Shaping a Minibinder for a DUF1033 Family Protein

The starting design is a helical minibinder of 89 residues that rests its first and fourth helices against a DUF1033 family protein from Rossellomorea.

Target sequence: MEKRWRVVSTKSDAEPWWFFDGWEKDIMEEWTFKDKHDAIEKYIKDIQSFQEKFPHKKMKKYHSIAFWDKREVAFCEACDDDLQVYHGLILFEDDKPMVIIDDSETAYKIDESMKTNR

Starting binder sequence: QNVTLKQIRKARKQFSDADTADEIEAASEALKELLKLFPDPETLKELEKKFDEALINLKDNPLAVQPVMKAAYSSYKAQKAENAELKKQ

Structure prediction before any mutation:
Amino acid sequence: MEKRWRVVSTKSDAEPWWFFDGWEKDIMEEWTFKDKHDAIEKYIKDIQSFQEKFPHKKMKKYHSIAFWDKREVAFCEACDDDLQVYHGLILFEDDKPMVIIDDSETAYKIDESMKTNR
Amino acid sequence: QNVTLKQIRKARKQFSDADTADEIEAASEALKELLKLFPDPETLKELEKKFDEALINLKDNPLAVQPVMKAAYSSYKAQKAENAELKKQ
């Protein structure tokens, strides 16, 4: 089977790294690549674009980033409460989040992209 | 006493925000207390087993609690759906 990389964006009341059941319904965009480096470049481009839109961010394990604006909430009737809306970015290798921790060049590029403040 | 979505979300947020070993330990203690609020004893036993398994790897991987958190959300949703169905009768 040919290996694929995906860059996925989500819009959800949960951060992207939780992968709660049904999380796939929250996918907004999905880009598939046959080249690992093309996927990483798309991921970094999307990090930069999302930082222009959302003032808050948190990253876990390099492969998952939550972006949000405190003003963007969604009313949850079942909770009788407003829930924080998170815009997620996820980098997949096949069906699993990409393991990046031992790829120092990629980790460095992602860390540099996350240093831009708004 | 029943677990609320707010309580689950608070425990989730504490793990999302945790970066240090001390913060992860505090978040895990908060999750352990949350699990006690599930009223069904079999559900509680299952969640506590998953929690104990997650503790083995927590120092090396803060997301080791992901299975516990997923199970807690699923158990809450199932409980809420069952309660809503009973109220219709």
């Amino acid at each position: 089977m040919e290996k694929r990389w995906r860059v996925v964006s989500t819009k959800s009341d949960a951060e992207p790294w939780w992968f709660f059941d049904g999380w796939e319904k929250d996918i907004m965009e999905e880009w598939t690549f046959k080249d690992k480096h093309d996927a990483i470049e798309k991921y970094i481009k999307d990090i930069q674009s999302f930082q222009e839109k959302f003032p808050h961010k948190k990253m876990k394990k390099y492969h998952s980033i939550a972006f949000w604006d405190k003003r963007e909430v969604a009313f949850c009737e079942a909770c009788d409460d407003d829930l924080q809306v998170y815009h997620g970015l996820i980098l997949f290798e096949d069906d699993k989040p990409m393991v990046i921790i031992d790829d120092s060049e990629t980790a460095y590029k992602i860390d540099e992209s996350m240093k831009t403040n708004r | 006493q029943n677990v609320t979505l707010k309580q689950i979300r608070k425990a989730r947020k504490q793990f999302s925000d945790a970066d240090t070993a001390d913060e992860i330990e505090a978040a895990s203690e908060a999750l352990k207390e949350l699990l006690k609020l599930f009223p069904d004893p079999e559900t509680l036993k299952e969640l506590e087993k998953k929690f104990d398994e997650a503790l083995i790897n927590l120092k090396d991987n803060p997301l080791a609690v992901q299975p516990v958190m997923k199970a807690a959300y699923s158990s809450y949703k199932a409980q809420k759906a069952e309660n809503a169905e009973l109220k219709k009768q």

The interface centres on the target's aromatic stretch from Trp17 to Phe20. Binder helix 1 meets it with Arg12, Phe15 and Ser16, and helix 4 with Leu63, Val65, Gln66, Met69, Lys70 and Tyr73. Nearby lie the charged target residues Glu15, Asp21, Lys58, Lys60 and Lys61.

All structures and binding effects here are computed, not measured, and may be mistaken. Each mutant is made from the best binder so far, the incumbent, and compared with it.

Introduced into the binder, Leu5Lys + Ala18Phe gives a predicted affinity that is severely compromised. Leu5 lay against target Cys79, and the backbone of loop residue Ala18 hydrogen-bonded to target Lys60. The mutant has no reliable placement, so the cost of charging a nonpolar contact cannot be separated from that of enlarging the loop residue.

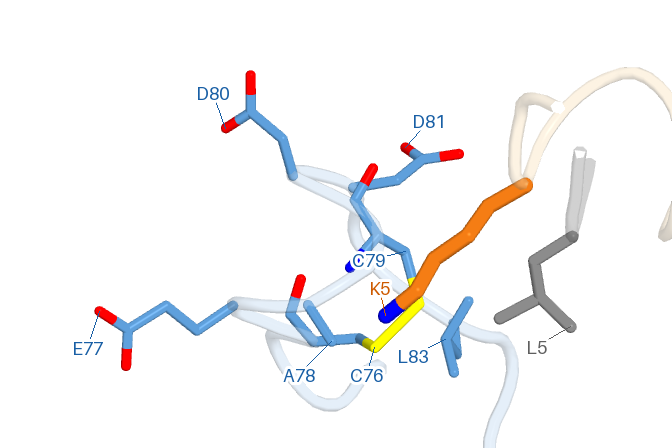
Leu5Lys is overlaid on the earlier pose near target Cys79 and Leu83, with the old side chain gray, the new one orange and target residues blue. In every panel, a dashed line is a polar contact in that particular model; the text counts only contacts that most of the models share.

The model output for Leu63Lys is greatly impaired binding. Leu63, on helix 4, rested on target Trp17, and with lysine there no dependable complex emerges. A charged, flexible chain is probably a poor replacement for leucine against the indole ring.

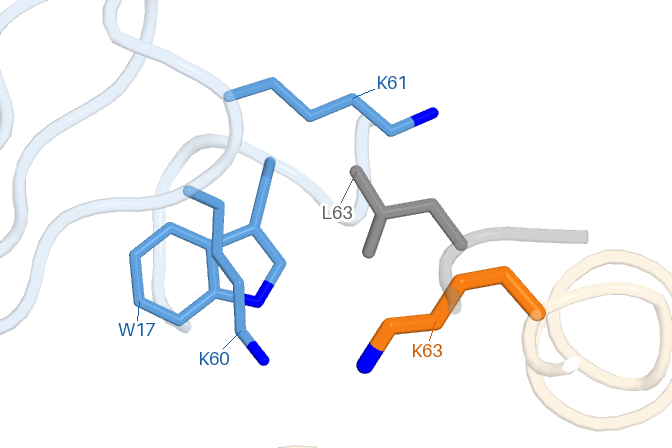
Leu63Lys is shown with target Trp17, Lys60 and Lys61.

Our model suggests that Arg9Lys + Ser16Asp strongly hinders recognition of the target. On helix 1, Arg9 touched target Leu83, while Ser16 hydrogen-bonded to target Glu15, Trp17 and Trp18. Aspartate could disturb those bonds and repel Glu15, but the mutant's position is uncertain and neither substitution is tested alone.

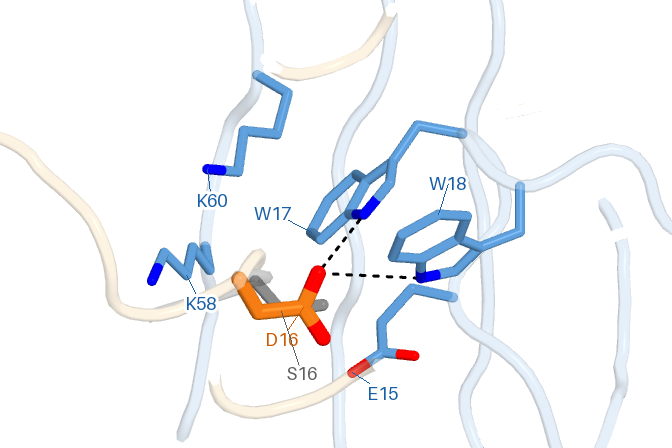
Ser16Asp is shown with target Glu15, Trp17 and Trp18.

The Asn61Asp + Lys70Asn mutant is predicted to gain affinity. Loop residue Asn61 only grazed target Lys61, whereas aspartate forms a salt bridge with it. On helix 4, Lys70 hydrogen-bonded to the backbone of target Phe19; Asn70 instead bonds to the backbone and side chain of target Asp21, while still lying against Phe20. Either substitution may account for the gain, which comes although binder Gln66 loses its bond to the backbone of target Trp17. Both pass into the new incumbent.

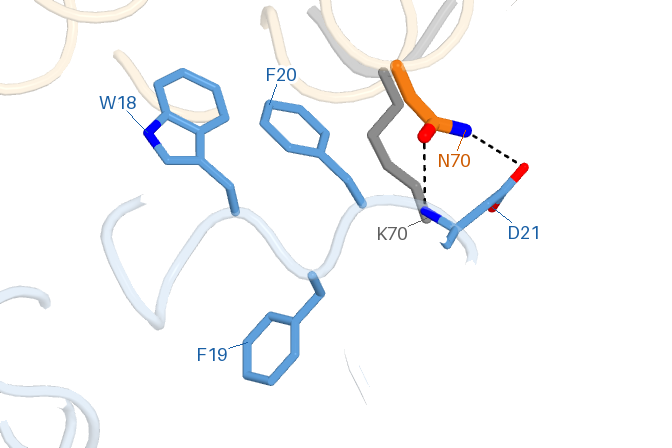
Lys70Asn is shown with target Phe19, Phe20 and Asp21.

Placed in this incumbent, Leu5Gly + Gln66Arg gives a much lower computed affinity. Glycine gives up the contact with target Cys79 and may also loosen helix 1. Arg66 keeps glutamine's contacts with target Trp18 and adds a bond to the Trp17 backbone, but binder Asn70 releases the backbone of target Asp21. New hydrogen bonds from binder Ser16 and Lys80 evidently do not compensate.

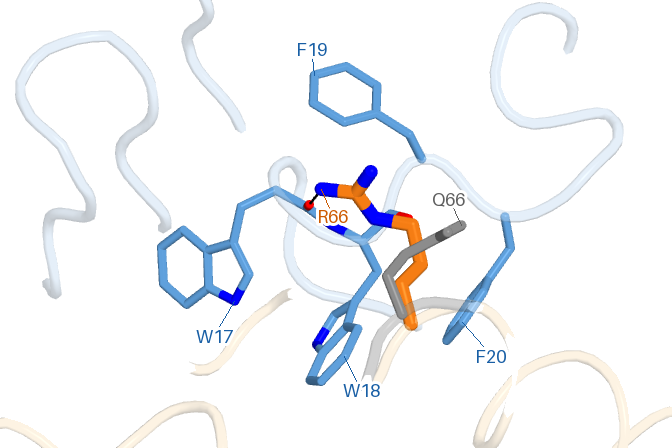
Gln66Arg is shown with target Trp17 through Phe20.

For Asp61Asn + Pro67Asn, the model reports sharply impaired binding. The first substitution removes the charge that paired with target Lys61. Pro67 had no lasting target contact, so any effect of replacing it may act through the shape of helix 4. No trustworthy complex is available to distinguish these explanations.

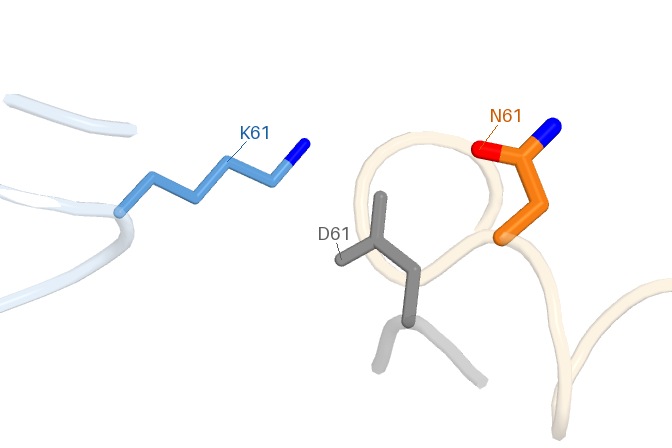
Asp61Asn is overlaid on the earlier pose beside target Lys61.

The calculation suggests that Arg12Tyr + Leu63Glu badly hinders recognition. Arg12 formed a salt bridge with target Glu15, bonded to the Asp13 backbone and lay against Ala14, Trp18 and Phe20. Leu63 nestled among target Trp17, Trp18 and Lys60. The mutant cannot be placed with confidence, plausibly because it both removes a charge pair and brings a carboxylate to aromatic rings.

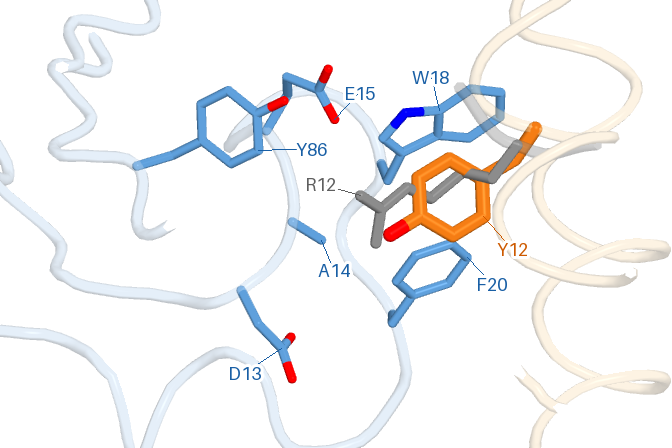
Arg12Tyr is shown with target Asp13, Glu15, Trp18 and Phe20.

The Gln66Arg single mutant is expected to lose affinity. Arginine still leans on target Trp18, but the hydrogen bond moves from the backbone of Trp18 to that of Trp17, suggesting that glutamine has the more suitable reach. The loss is smaller than with Leu5Gly + Gln66Arg, which implies that the glycine carried a cost of its own.

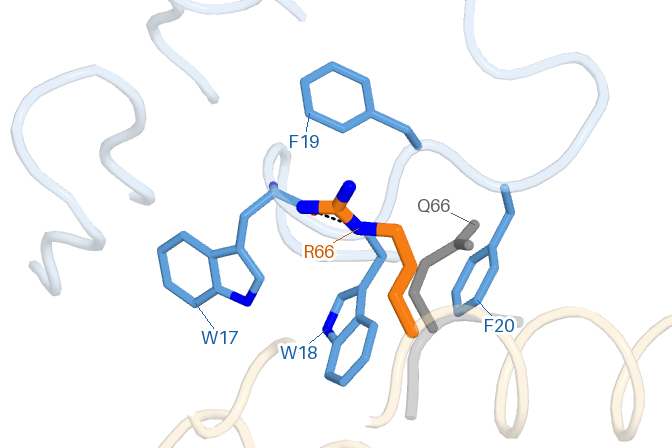
Gln66Arg is shown beside target Trp17, Trp18, Phe19 and Phe20.

Introduced into helix 4, Ser74Lys gives an improved predicted affinity. Serine scarcely reached target Asp21 in the incumbent, whereas the longer, positively charged lysine forms a salt bridge with it. Since this is the only substitution, the new charge pair is the likely cause. Lys74 joins Asp61 and Asn70 in the incumbent.

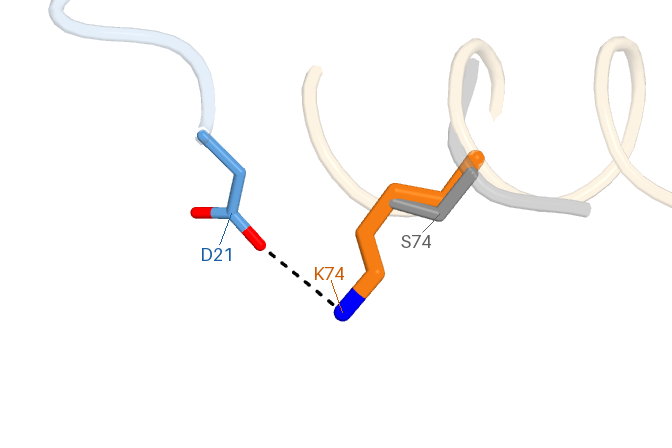
Ser74Lys is shown with target Asp21.

The model output for Val65Ala + Gln66Glu is far weaker binding. Both positions still touch target Trp18, but glutamate lacks the hydrogen bonds that Gln66 makes in this incumbent to the target backbone at Trp18 and Phe19. An amide can donate hydrogen bonds to backbone carbonyls, and a carboxylate cannot. That loss, perhaps with the smaller surface of alanine, seems to outweigh gains elsewhere, including a salt bridge from binder Arg9 to target Asp13.

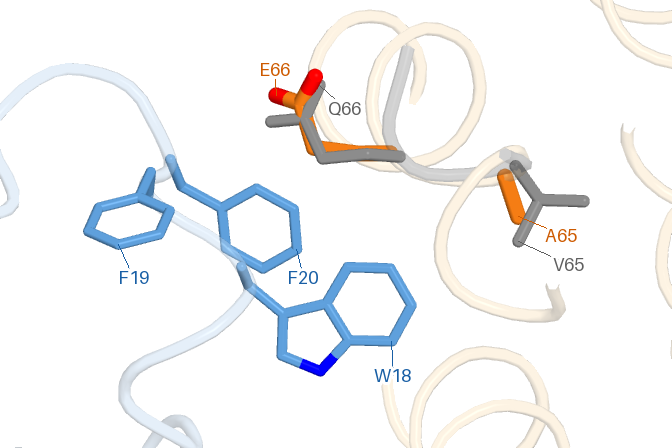
Val65Ala + Gln66Glu is shown with target Trp18, Phe19 and Phe20.

Our model suggests that Glu48Gln + Gln66Glu greatly hinders recognition. Position 48, on helix 3, makes no persistent target contact in either form. Glu66 lies against target Trp18 and Phe19 but again fails to bond to their backbone. Two large losses sharing this substitution point to the missing amide, although glutamate is not tested alone.

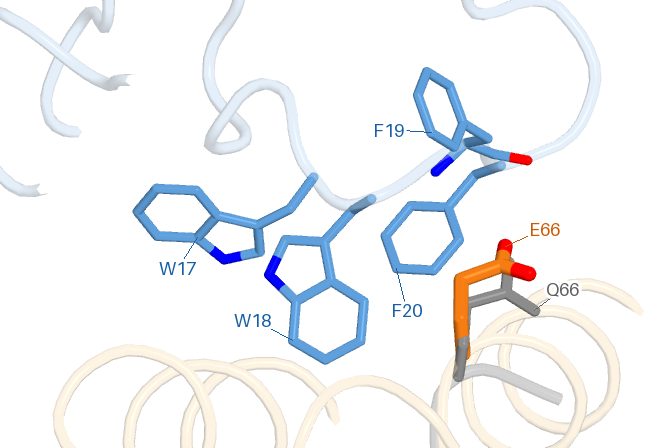
Gln66Glu is shown with target Trp17 through Phe20.

The Phe15Val mutant is predicted to lose much of its affinity. Valine still touches target Trp18, but presumably covers less of it than a phenyl ring does, and its branched side chain is less suited to a helix. Binder Gln66 also loses its bond to the backbone of target Phe19, so the effect appears to spread from helix 1 to helix 4.

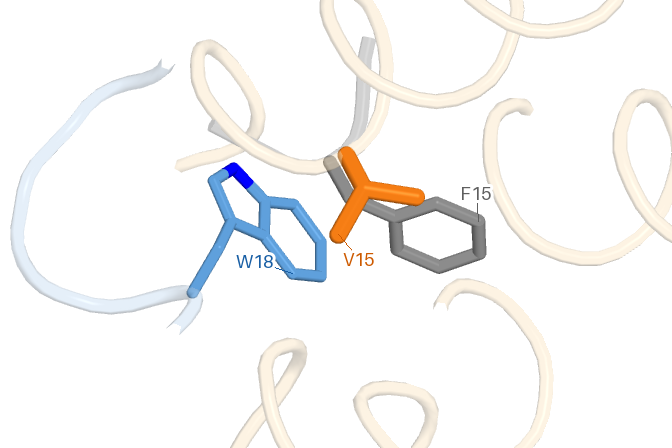
Phe15Val is shown with target Trp18.

Built into the binder, Arg9Asn + Glu82Arg gives a higher computed affinity. Arg9 rested on target Leu83, whereas Asn9 only brushes Leu83 and Cys79. Position 82, on helix 4, has no stable target contact before or after. Binder Ser16 gains contact with target Glu15, but binder Asp17 also comes near that like charge. These contacts do not explain the gain, and both substitutions enter the incumbent without separate credit.

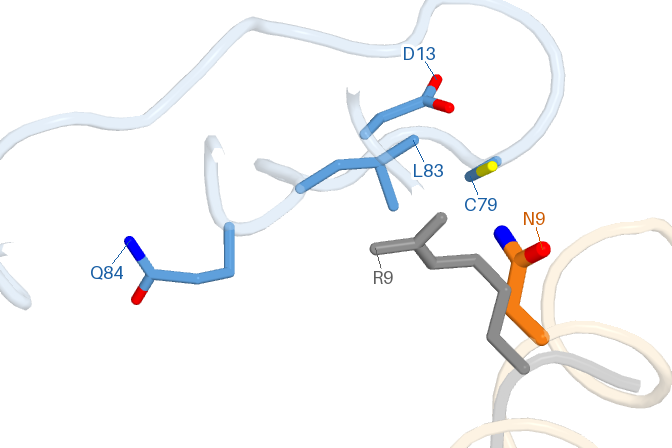
Arg9Asn is shown with target Asp13, Cys79 and Leu83.

For Arg12Phe + Lys80Tyr, the model returns severely impaired binding. Phenylalanine preserves the contacts with target Ala14, Trp18 and Phe20 but forfeits the Glu15 salt bridge and the bond to the Asp13 backbone. Tyr80 settles against target Ala78, which lysine hardly reached. As with the earlier tyrosine at position 12, a ring probably cannot replace arginine's polar tip, though both mutants carry a second substitution.

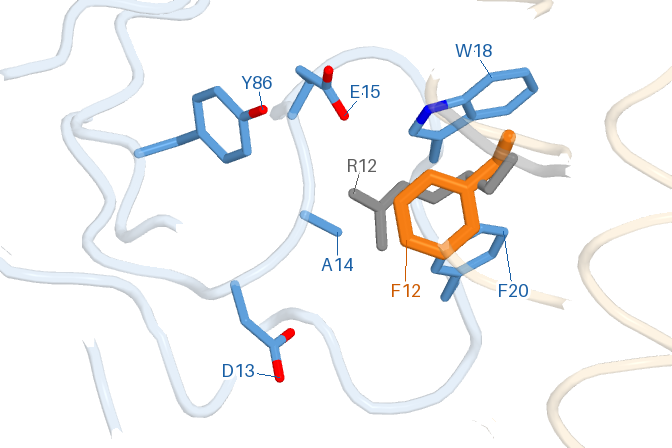
Arg12Phe is shown with target Asp13, Ala14, Glu15, Trp18 and Phe20.

The calculation suggests that Asn9Ser + Ser16Glu strongly hinders recognition. Position 9 remains at the fringe of target Leu83. Glu16 keeps hydrogen bonds to target Trp17 and Trp18 and gains salt bridges with Lys58 and Lys60, but replaces serine's bond to Glu15 with a close approach of like charges. Binder Phe15 also leaves target Trp18, and binder Asp19 loses its pairing with target Lys58. The new salt bridges seem to come at the expense of a better arrangement.

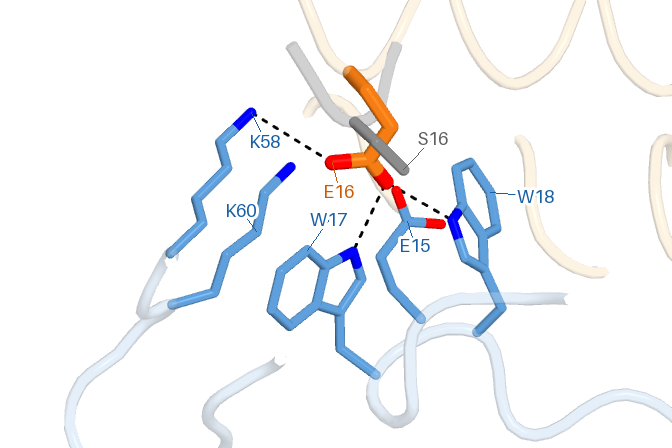
Ser16Glu is shown with target Glu15, Trp17, Trp18, Lys58 and Lys60.

The Leu63Phe mutant is expected to lose affinity. Phenylalanine touches the same target residues as leucine, Trp17, Trp18 and Lys60, and the backbone of binder Ala18 gains a bond to that lysine. The contacts offer no clear cause; the rigid ring may simply fit less well.

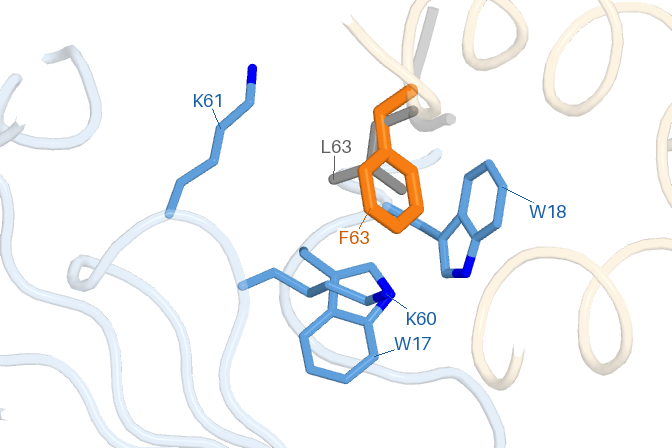
Leu63Phe is shown with target Trp17, Trp18 and Lys60.

Introduced together, Gln66Asn + Asn70Thr give a greatly reduced predicted affinity. Asn66 retains an amide and still touches target Trp18, but it is one methylene shorter and makes no bonds to the Trp18 and Phe19 backbone. Thr70 loses the bonds to target Asp21 and only skims Phe20, while binder Lys74 loses its salt bridge to Asp21. This network appears to depend on side-chain length and shape as well as polarity.

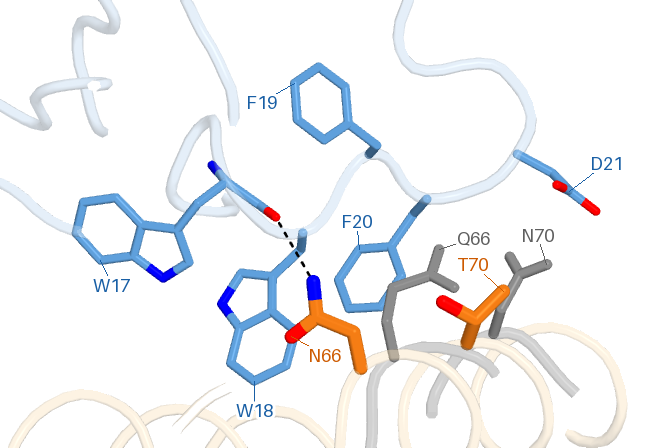
Gln66Asn + Asn70Thr is shown with target Trp17 through Asp21.

The model output for Asp61Tyr is much weaker binding. Tyrosine lies against target Lys61 but cannot form aspartate's salt bridge. This single substitution supports the inference that negative charge matters here, consistent with both earlier exchanges between asparagine and aspartate.

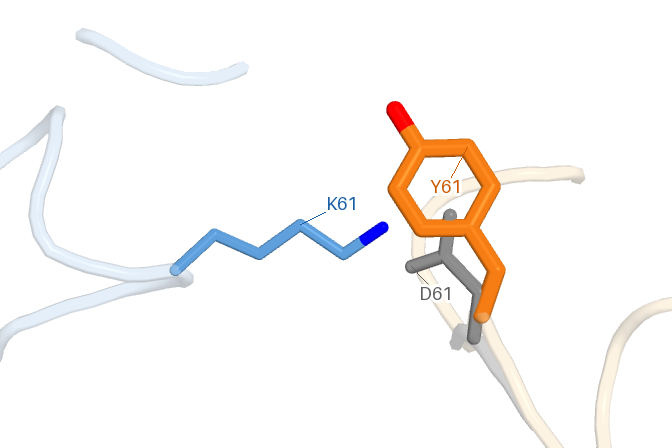
Asp61Tyr is shown with target Lys61.

The best design is therefore the incumbent carrying Arg9Asn + Asn61Asp + Lys70Asn + Ser74Lys + Glu82Arg. It is predicted to bind far better than the starting design, and its interface is modelled with confidence.

Final binder sequence: QNVTLKQINKARKQFSDADTADEIEAASEALKELLKLFPDPETLKELEKKFDEALINLKDDPLAVQPVMNAAYKSYKAQKARNAELKKQ

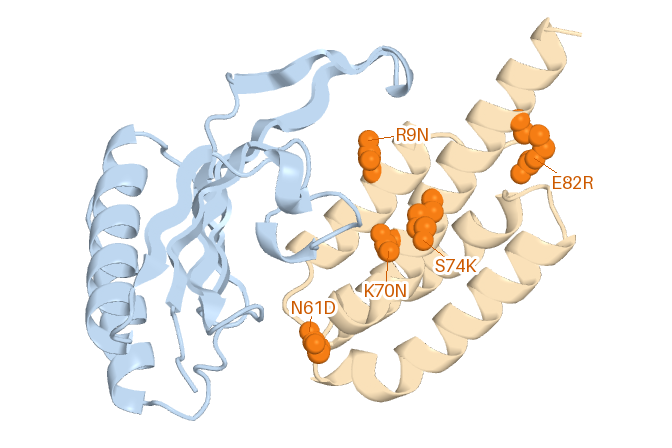
The final complex is shown with the target pale blue, the binder pale orange and the side chains that differ from the start as orange spheres.

The predictions favor a binder that covers target Trp17, Trp18 and Phe20 with well-fitted hydrophobic side chains, notably phenylalanine at binder position 15 and leucine at 63. Binder Val65, Met69 and Tyr73 complete that surface, though their individual contributions are untested, and Leu5 covers target Cys79. Within this patch, the preferred polar residues are arginine at 12 for target Glu15 and Asp13, a small serine at 16, and glutamine at 66 for the target backbone. Around it, the predictions favor aspartate at binder position 61 opposite target Lys61, and asparagine at 70 with lysine at 74 opposite target Asp21.

They disfavor charge or extra bulk at binder position 63, a smaller side chain at 15, loss of the negative charge at 61, and a change of length or charge at 66. On the less direct evidence of paired substitutions, they also disfavor acids at 16, aromatic rings at 12, and glycine or lysine at 5. Added contacts are best sought where they leave the existing arrangement around target Trp18 intact.